# Shaping a minibinder against a NIPSNAP domain

A phenylalanine sits in a target strand that also carries arginine, lysine, histidine and aspartate, placing an oily ring beside a run of polar side chains. The target was a NIPSNAP domain-containing protein from Pseudomonadota, and its partner was a 92-residue minibinder.

Target sequence: MMKQVIAATLLMGLALPAAAQEREPGKPVAVHFVKFKPGSLDRISEIESKYFDPAAEKVGIRPIIIRMASGDWDRQYIFPMKSMGDLDYTTTPENKAWLAEVDKLAGAPGSAQKLLAEWGGAIVRDKHDFGFSDQK

Starting binder: SLEERIALLEAIIRAGEAIGFSPDNRDSTDVKPKVDFPNLPLANALFNFAVDAYRYYREHGSLTPDQERFLDEIEASADSPLVKRFLELADR

Predicted starting complex, target first:
Amino acid sequence: MMKQVIAATLLMGLALPAAAQEREPGKPVAVHFVKFKPGSLDRISEIESKYFDPAAEKVGIRPIIIRMASGDWDRQYIFPMKSMGDLDYTTTPENKAWLAEVDKLAGAPGSAQKLLAEWGGAIVRDKHDFGFSDQK
Amino acid sequence: SLEERIALLEAIIRAGEAIGFSPDNRDSTDVKPKVDFPNLPLANALFNFAVDAYRYYREHGSLTPDQERFLDEIEASADSPLVKRFLELADR
């Protein structure tokens, strides 16, 4: 038993292929970096956790949200893409459903617009980029 | 070809500049568009990609595999009305 295990290990070691595994392309993503006004982060987190995130979860479009511990940005939002045409989130049926769900969670029509205006009004600077995600 | 891809990056940069983005200030918050374009997030992302890929090319004589892969995505979407509308700004 020990001799067979040793022999198999040595054969694998001696016969190792020279070719390195190539990483497959990840899924394309859009990335939004945001810096918010000083003192606004508690309110931003409240808007997201109470309204935006539960609504996104219900309609199935929740981005990955990274709360930055360092660097020049406060938040990074990562949105999966199917194609370049999918970047227009304001015209997708999912975005319309998300807005309606935010209104429902906040208890009144027009609430999503007000919350987006408050969220967007707290932005000092932002930037949009592209990337690839190795995660599903 | 690489030459055609570099020309595409240059066109994307010109299109973003026609909107009002600048290679030296790539924050999207204070851009007041010089032209009406409905998806400023898309335009900003395309512009930022093209600036960074073009600078990499000027420095190294090539593009990274991820940059080439994203150019594949742009080329695959060339018939999208929004992508076409954006690229038409390059010729203004």

All structures and outcomes here came from computational prediction, and none from an assay. Each round made substitutions in the reference, meaning the best binder up to that point.

## Helix 3 and the nonpolar patch

Phe70Met was likely an improvement, and it became the reference. The binder's phenylalanine had rested against target Met84, Phe130 and Phe132, and methionine kept only the two rings. A slimmer, nonaromatic side chain may have fitted them more comfortably.

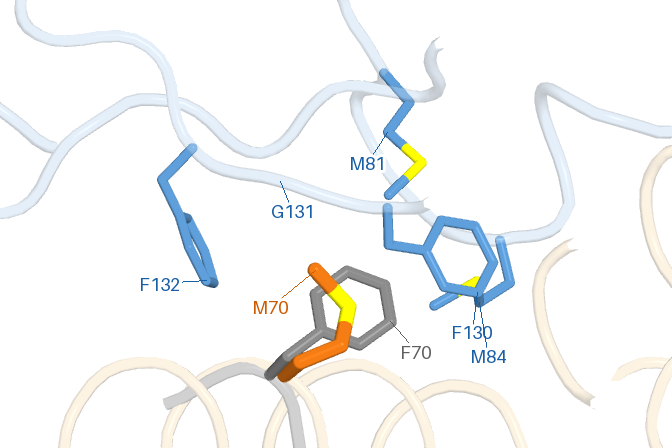
Phe70Met near target Met84, Phe130 and Phe132, with the old side chain gray, the new one orange and target residues blue. Dashes in these pictures mark polar contacts in a single prediction; some don't hold up in repeat predictions, and the text doesn't count them.

Glu73Ile + Val83Ala presumably left binding on par with the reference, and the pair was dropped. Isoleucine added target Met84 and Phe132 to glutamate's contact with Pro28, while Ala83 in helix 4 let go of Met84. Gain and loss may have cancelled.

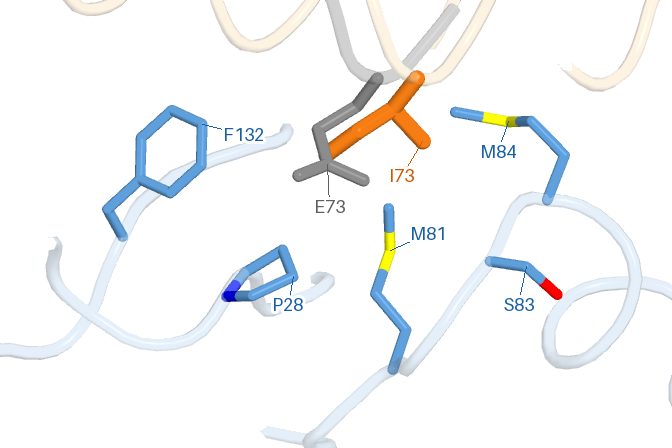
Glu73Ile beside target Pro28, Met84 and Phe132.

The Ile74Met variant was judged equivalent in predicted binding and was set aside. Isoleucine had only grazed target Met84, whereas methionine lay against both Met84 and Phe130. The extra packing brought no evident benefit.

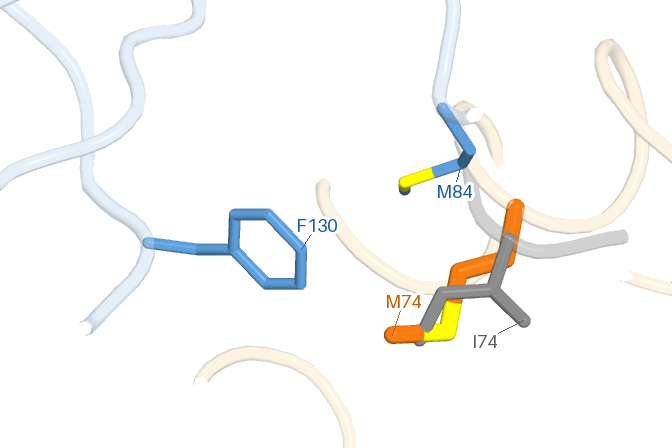
Ile74Met beside target Met84 and Phe130.

## Along the target strand

Asn48Leu + Phe49Leu, in helix 2, was likely a large setback. Asn48 had touched target Lys127 and hydrogen-bonded to the His128 backbone. Leucine, which lacks a polar tip, did neither, although Leu49 packed better on Phe130. Binder Ser28 and Asn44 also lost hydrogen bonds. A weakened polar network was a plausible cause, but neither substitution was tested alone.

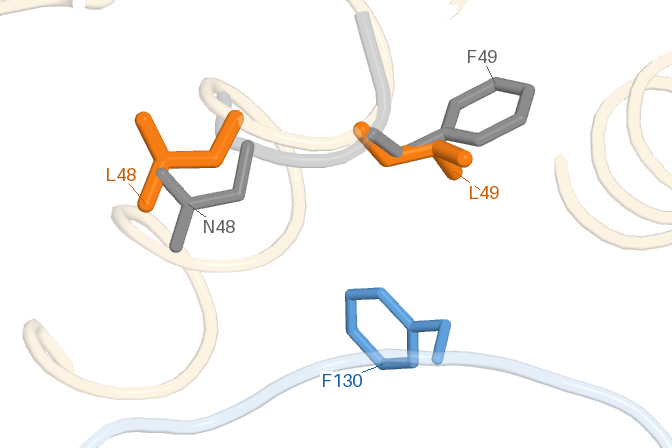
Asn48Leu + Phe49Leu with target Phe130, the old binder laid onto the new pose.

Thr29Glu + Pro41Leu presumably made the binder inferior to the reference. Loop residue Thr29 had hydrogen-bonded to the backbone and side chain of target Asp126, while glutamate merely touched Val124 and Arg125. Binder Ser28 lost its bonds to Asp126 too, and Asp27 its salt bridge. In helix 2, Leu41 added target Leu87 to its His128 contact. Either substitution could have been responsible.

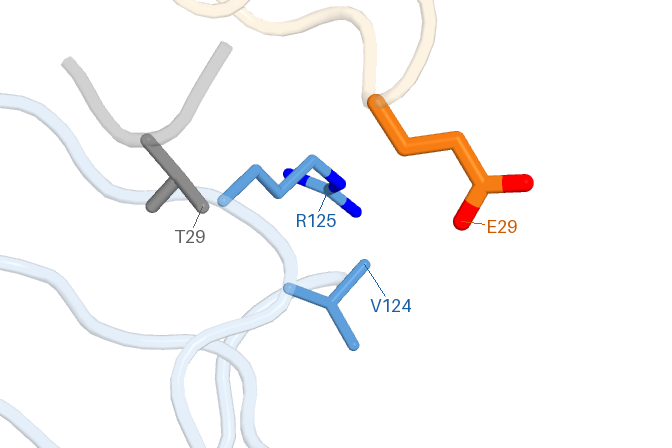
Thr29Glu near target Val124 and Arg125, the old binder laid onto the new pose.

## The loops and the Met84 region

The Asp27Leu + Ser80Val variant was judged better in modelled binding and became the reference. Leu27 traded a salt bridge with target Arg125 for packing against Trp73, Arg125 and Lys127, whose long side chains offer nonpolar surface. Val80 reached target Gly85, where serine had made no lasting contact. Either loop could have supplied the gain.

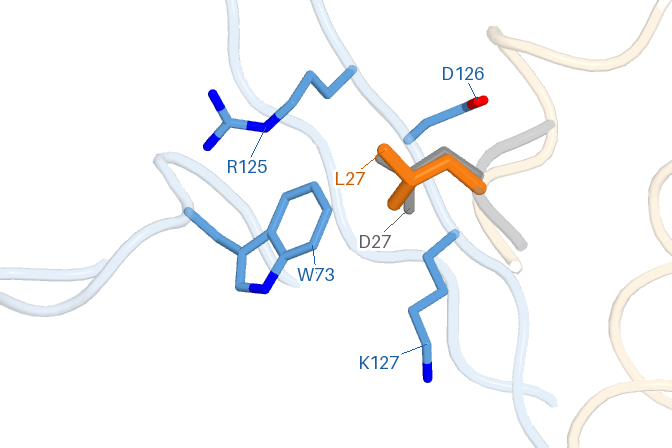
Asp27Leu among target Trp73, Arg125 and Lys127.

Glu73Met + Leu82Ala was likely an improvement, and both were carried forward. Glutamate had touched only target Pro28, but methionine also lay along Met81, Lys82, Ser83 and Met84. Ala82 stayed against target Asp88 and added a backbone hydrogen bond to it. Methionine's reach and alanine's small size may both have helped the surfaces meet.

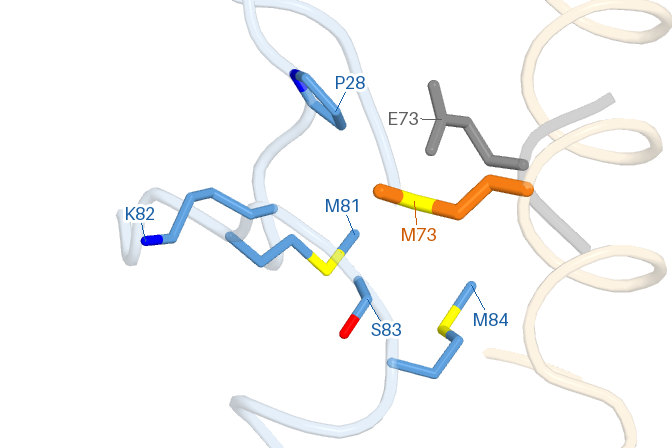
Glu73Met with target Pro28 and Met81 through Met84.

## Helix 2 and its surroundings

Leu42Asp presumably left the binder far inferior to the reference. Aspartate still touched target Leu87, but now set a charge against a hydrocarbon side chain, probably at the cost of shedding water without compensation. Binder Arg69 and Ala82 also lost hydrogen bonds, to target Pro25 and Asp88 respectively.

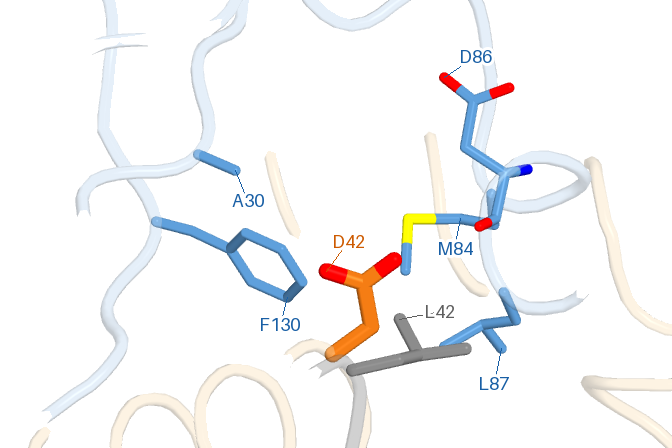
Leu42Asp near target Met84, Leu87 and Phe130.

The Asn44Asp + Ile74Ala variant was judged worse in predicted binding. Asp44 kept the bond to the target's His128 backbone and added one to its side chain, while Ala74 in helix 3 rested on Met84. However, binder Ser28 and Thr29 each lost a bond to target Asp126. The cost may have lain there, or in the bulk removed at position 74.

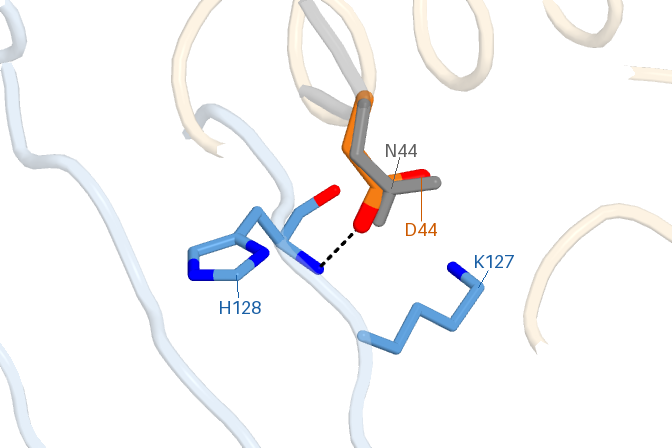
Asn44Asp beside target Lys127 and His128.

Ser28Arg + Asn48Gln was likely a wash, and the reference stood. Arg28 preserved the backbone pairing with target Asp126 and replaced serine's hydrogen bond with a salt bridge. Gln48 bonded to Asp129 instead of the His128 backbone. One set of polar contacts seemed to stand in for another.

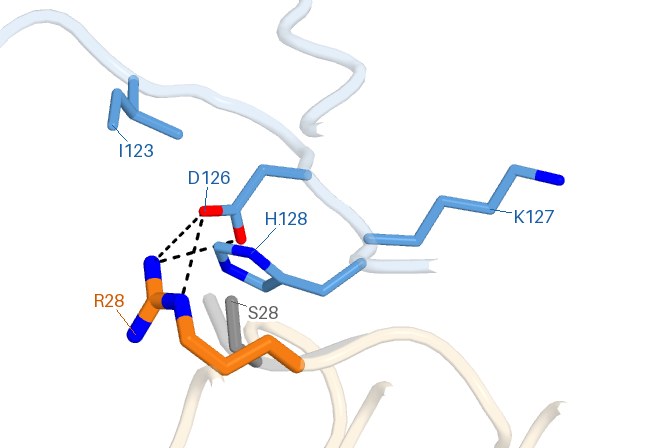
Ser28Arg with target Asp126, Lys127 and His128.

## Position 77 and the loop at Arg125

Ser77Ala, in helix 3, presumably kept binding level with the reference and was not retained. Alanine still touched target Met84 but could not hydrogen-bond to its backbone, and binder Met73, Val80 and Val83 lost contact with that residue. These interactions appeared dispensable.

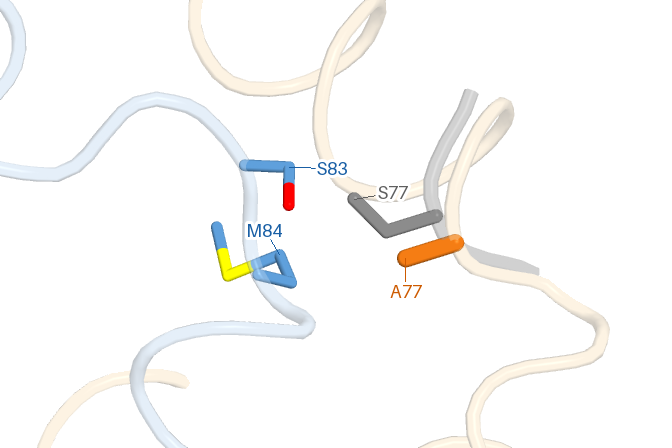
Ser77Ala beside target Ser83 and Met84.

The Leu27Glu + Ser77Ala variant was judged equivalent in computed binding, so it too was dropped. Ala77 behaved as before. Glu27 gave up target Lys127, kept Trp73 and Arg125, and formed a salt bridge with the arginine. Since Ser77Ala alone was neutral, glutamate apparently served about as well as leucine.

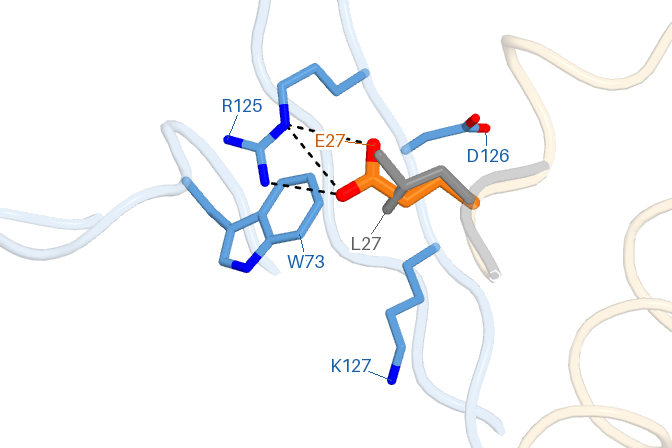
Leu27Glu among target Trp73, Arg125 and Lys127.

Leu27His + Leu46Ile was likely a setback. His27 touched the same three target residues as leucine, and Ile46 in helix 2 stayed on Phe130. Binder Phe49, however, lost Phe130, and Ala82 no longer packed against target Asp88. Isoleucine's branching near the backbone may have disturbed the fit, though histidine could also have been responsible.

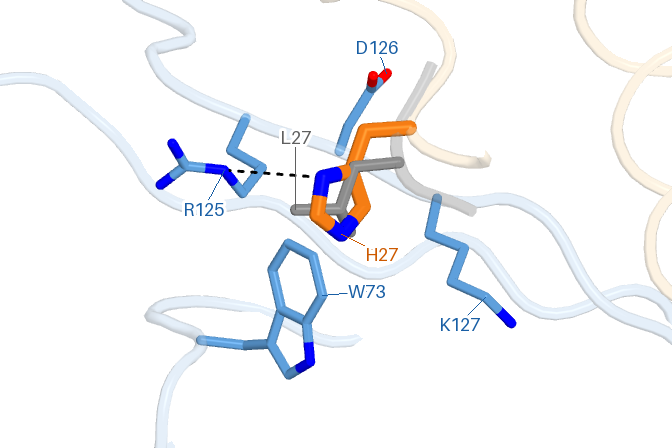
Leu27His among target Trp73, Arg125 and Lys127.

## Around His128, Lys127 and Phe132

Ala45Tyr + Asn48Arg presumably made a binder on par with the reference, and it was not kept. Tyr45 retained alanine's contacts with target His128, Asp129 and Phe130 and added Ala30, Val31 and Leu87. Arg48 exchanged the His128 backbone bond for a salt bridge with Asp129, but approached the positive Lys127. That repulsion may have offset the gains.

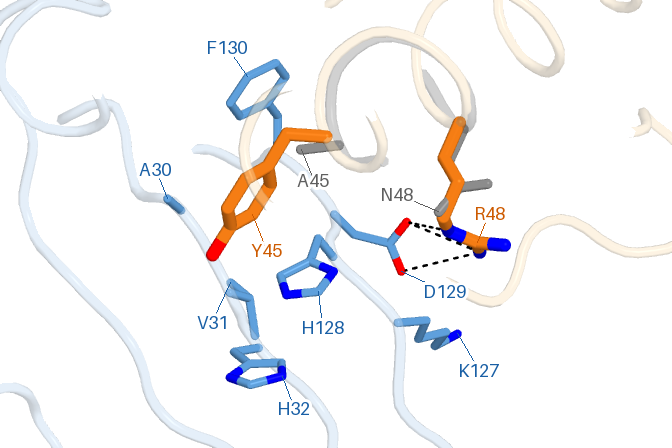
Ala45Tyr + Asn48Arg with target Ala30, Val31 and Lys127 through Phe130.

The Pro41Leu variant was judged worse in predicted binding. Leucine kept target His128 and added Leu87, so the contacts did not explain the decline. Proline's rigidity may have helped shape the start of helix 2. This substitution could therefore account for at least part of the earlier setback with Thr29Glu.

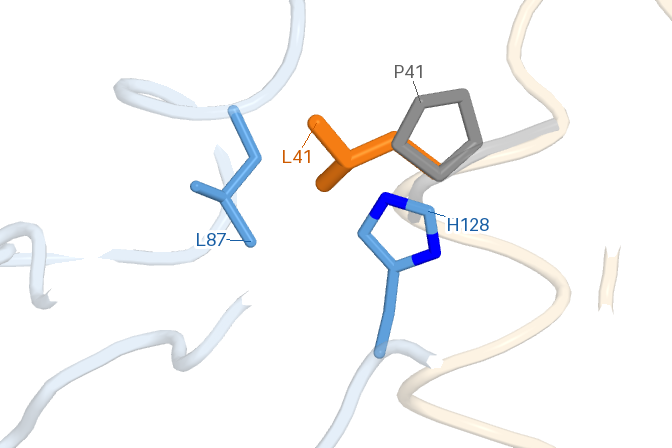
Pro41Leu beside target Leu87 and His128.

Arg26Lys, in the loop, was likely a wash and was set aside. Arginine had placed its positive charge near target Lys127, whereas lysine scarcely reached that residue. Easing this repulsion seemed to matter little.

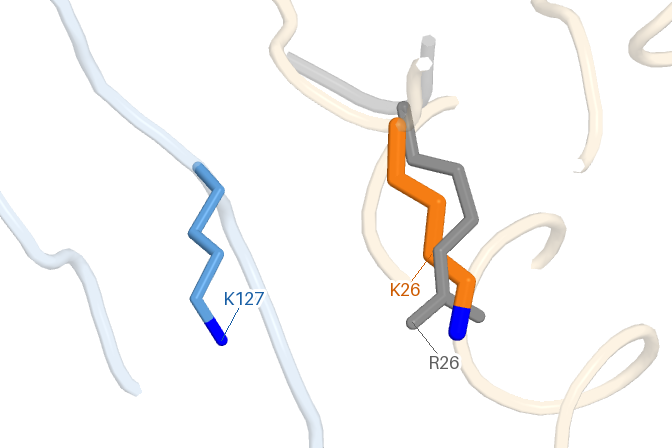
Arg26Lys near target Lys127.

Met70Ile presumably left binding equal to that of the reference, which stood. Isoleucine lay against target Phe130 and Phe132 just as methionine had, suggesting that either medium-sized aliphatic side chain suited these rings.

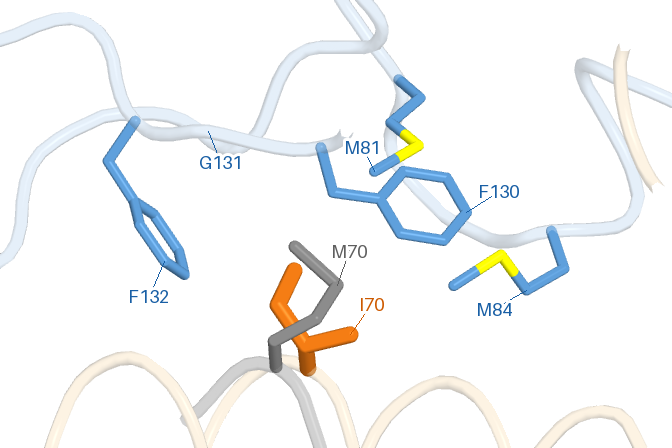
Met70Ile near target Met84, Phe130 and Phe132.

## What the target asks of a binder

The best design carried Phe70Met, Asp27Leu + Ser80Val and Glu73Met + Leu82Ala. It was predicted to bind far better than the start, with a confidently modelled interface.

Final binder: SLEERIALLEAIIRAGEAIGFSPDNRLSTDVKPKVDFPNLPLANALFNFAVDAYRYYREHGSLTPDQERMLDMIEASADVPAVKRFLELADR

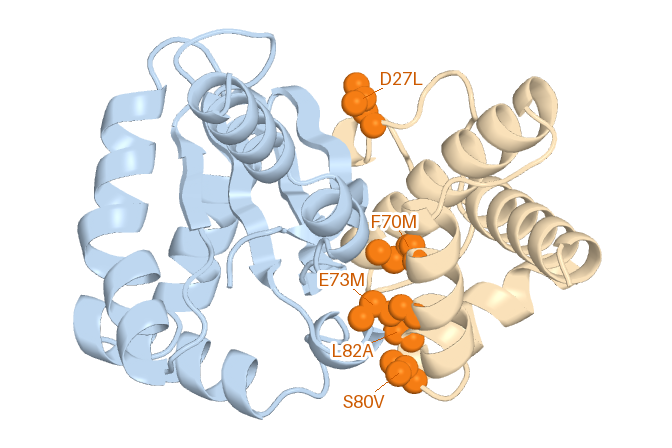
The whole final complex, with the target pale blue, the binder pale orange and side chains that differ from the start as orange spheres.

The predictions favored nonpolar cover over target Leu87, Phe130, Phe132 and the Met84 region. On the binder, that meant leucine at 42, methionine or isoleucine rather than phenylalanine at 70, and proline at 41. Met73 with Ala82, and Leu27 with Val80, were favored as pairs, although glutamate also served at 27.

Along target Asp126 through Asp129, the predictions favored polar partners: hydrogen bonds from binder Ser28, Thr29 and Asn44, and a polar side chain at 48. They disfavored aspartate at 42, leucine at 41, Leu27His + Leu46Ile, and the pairs that frayed this network, Asn48Leu + Phe49Leu above all. Extra contacts alone were no assurance of better predicted binding.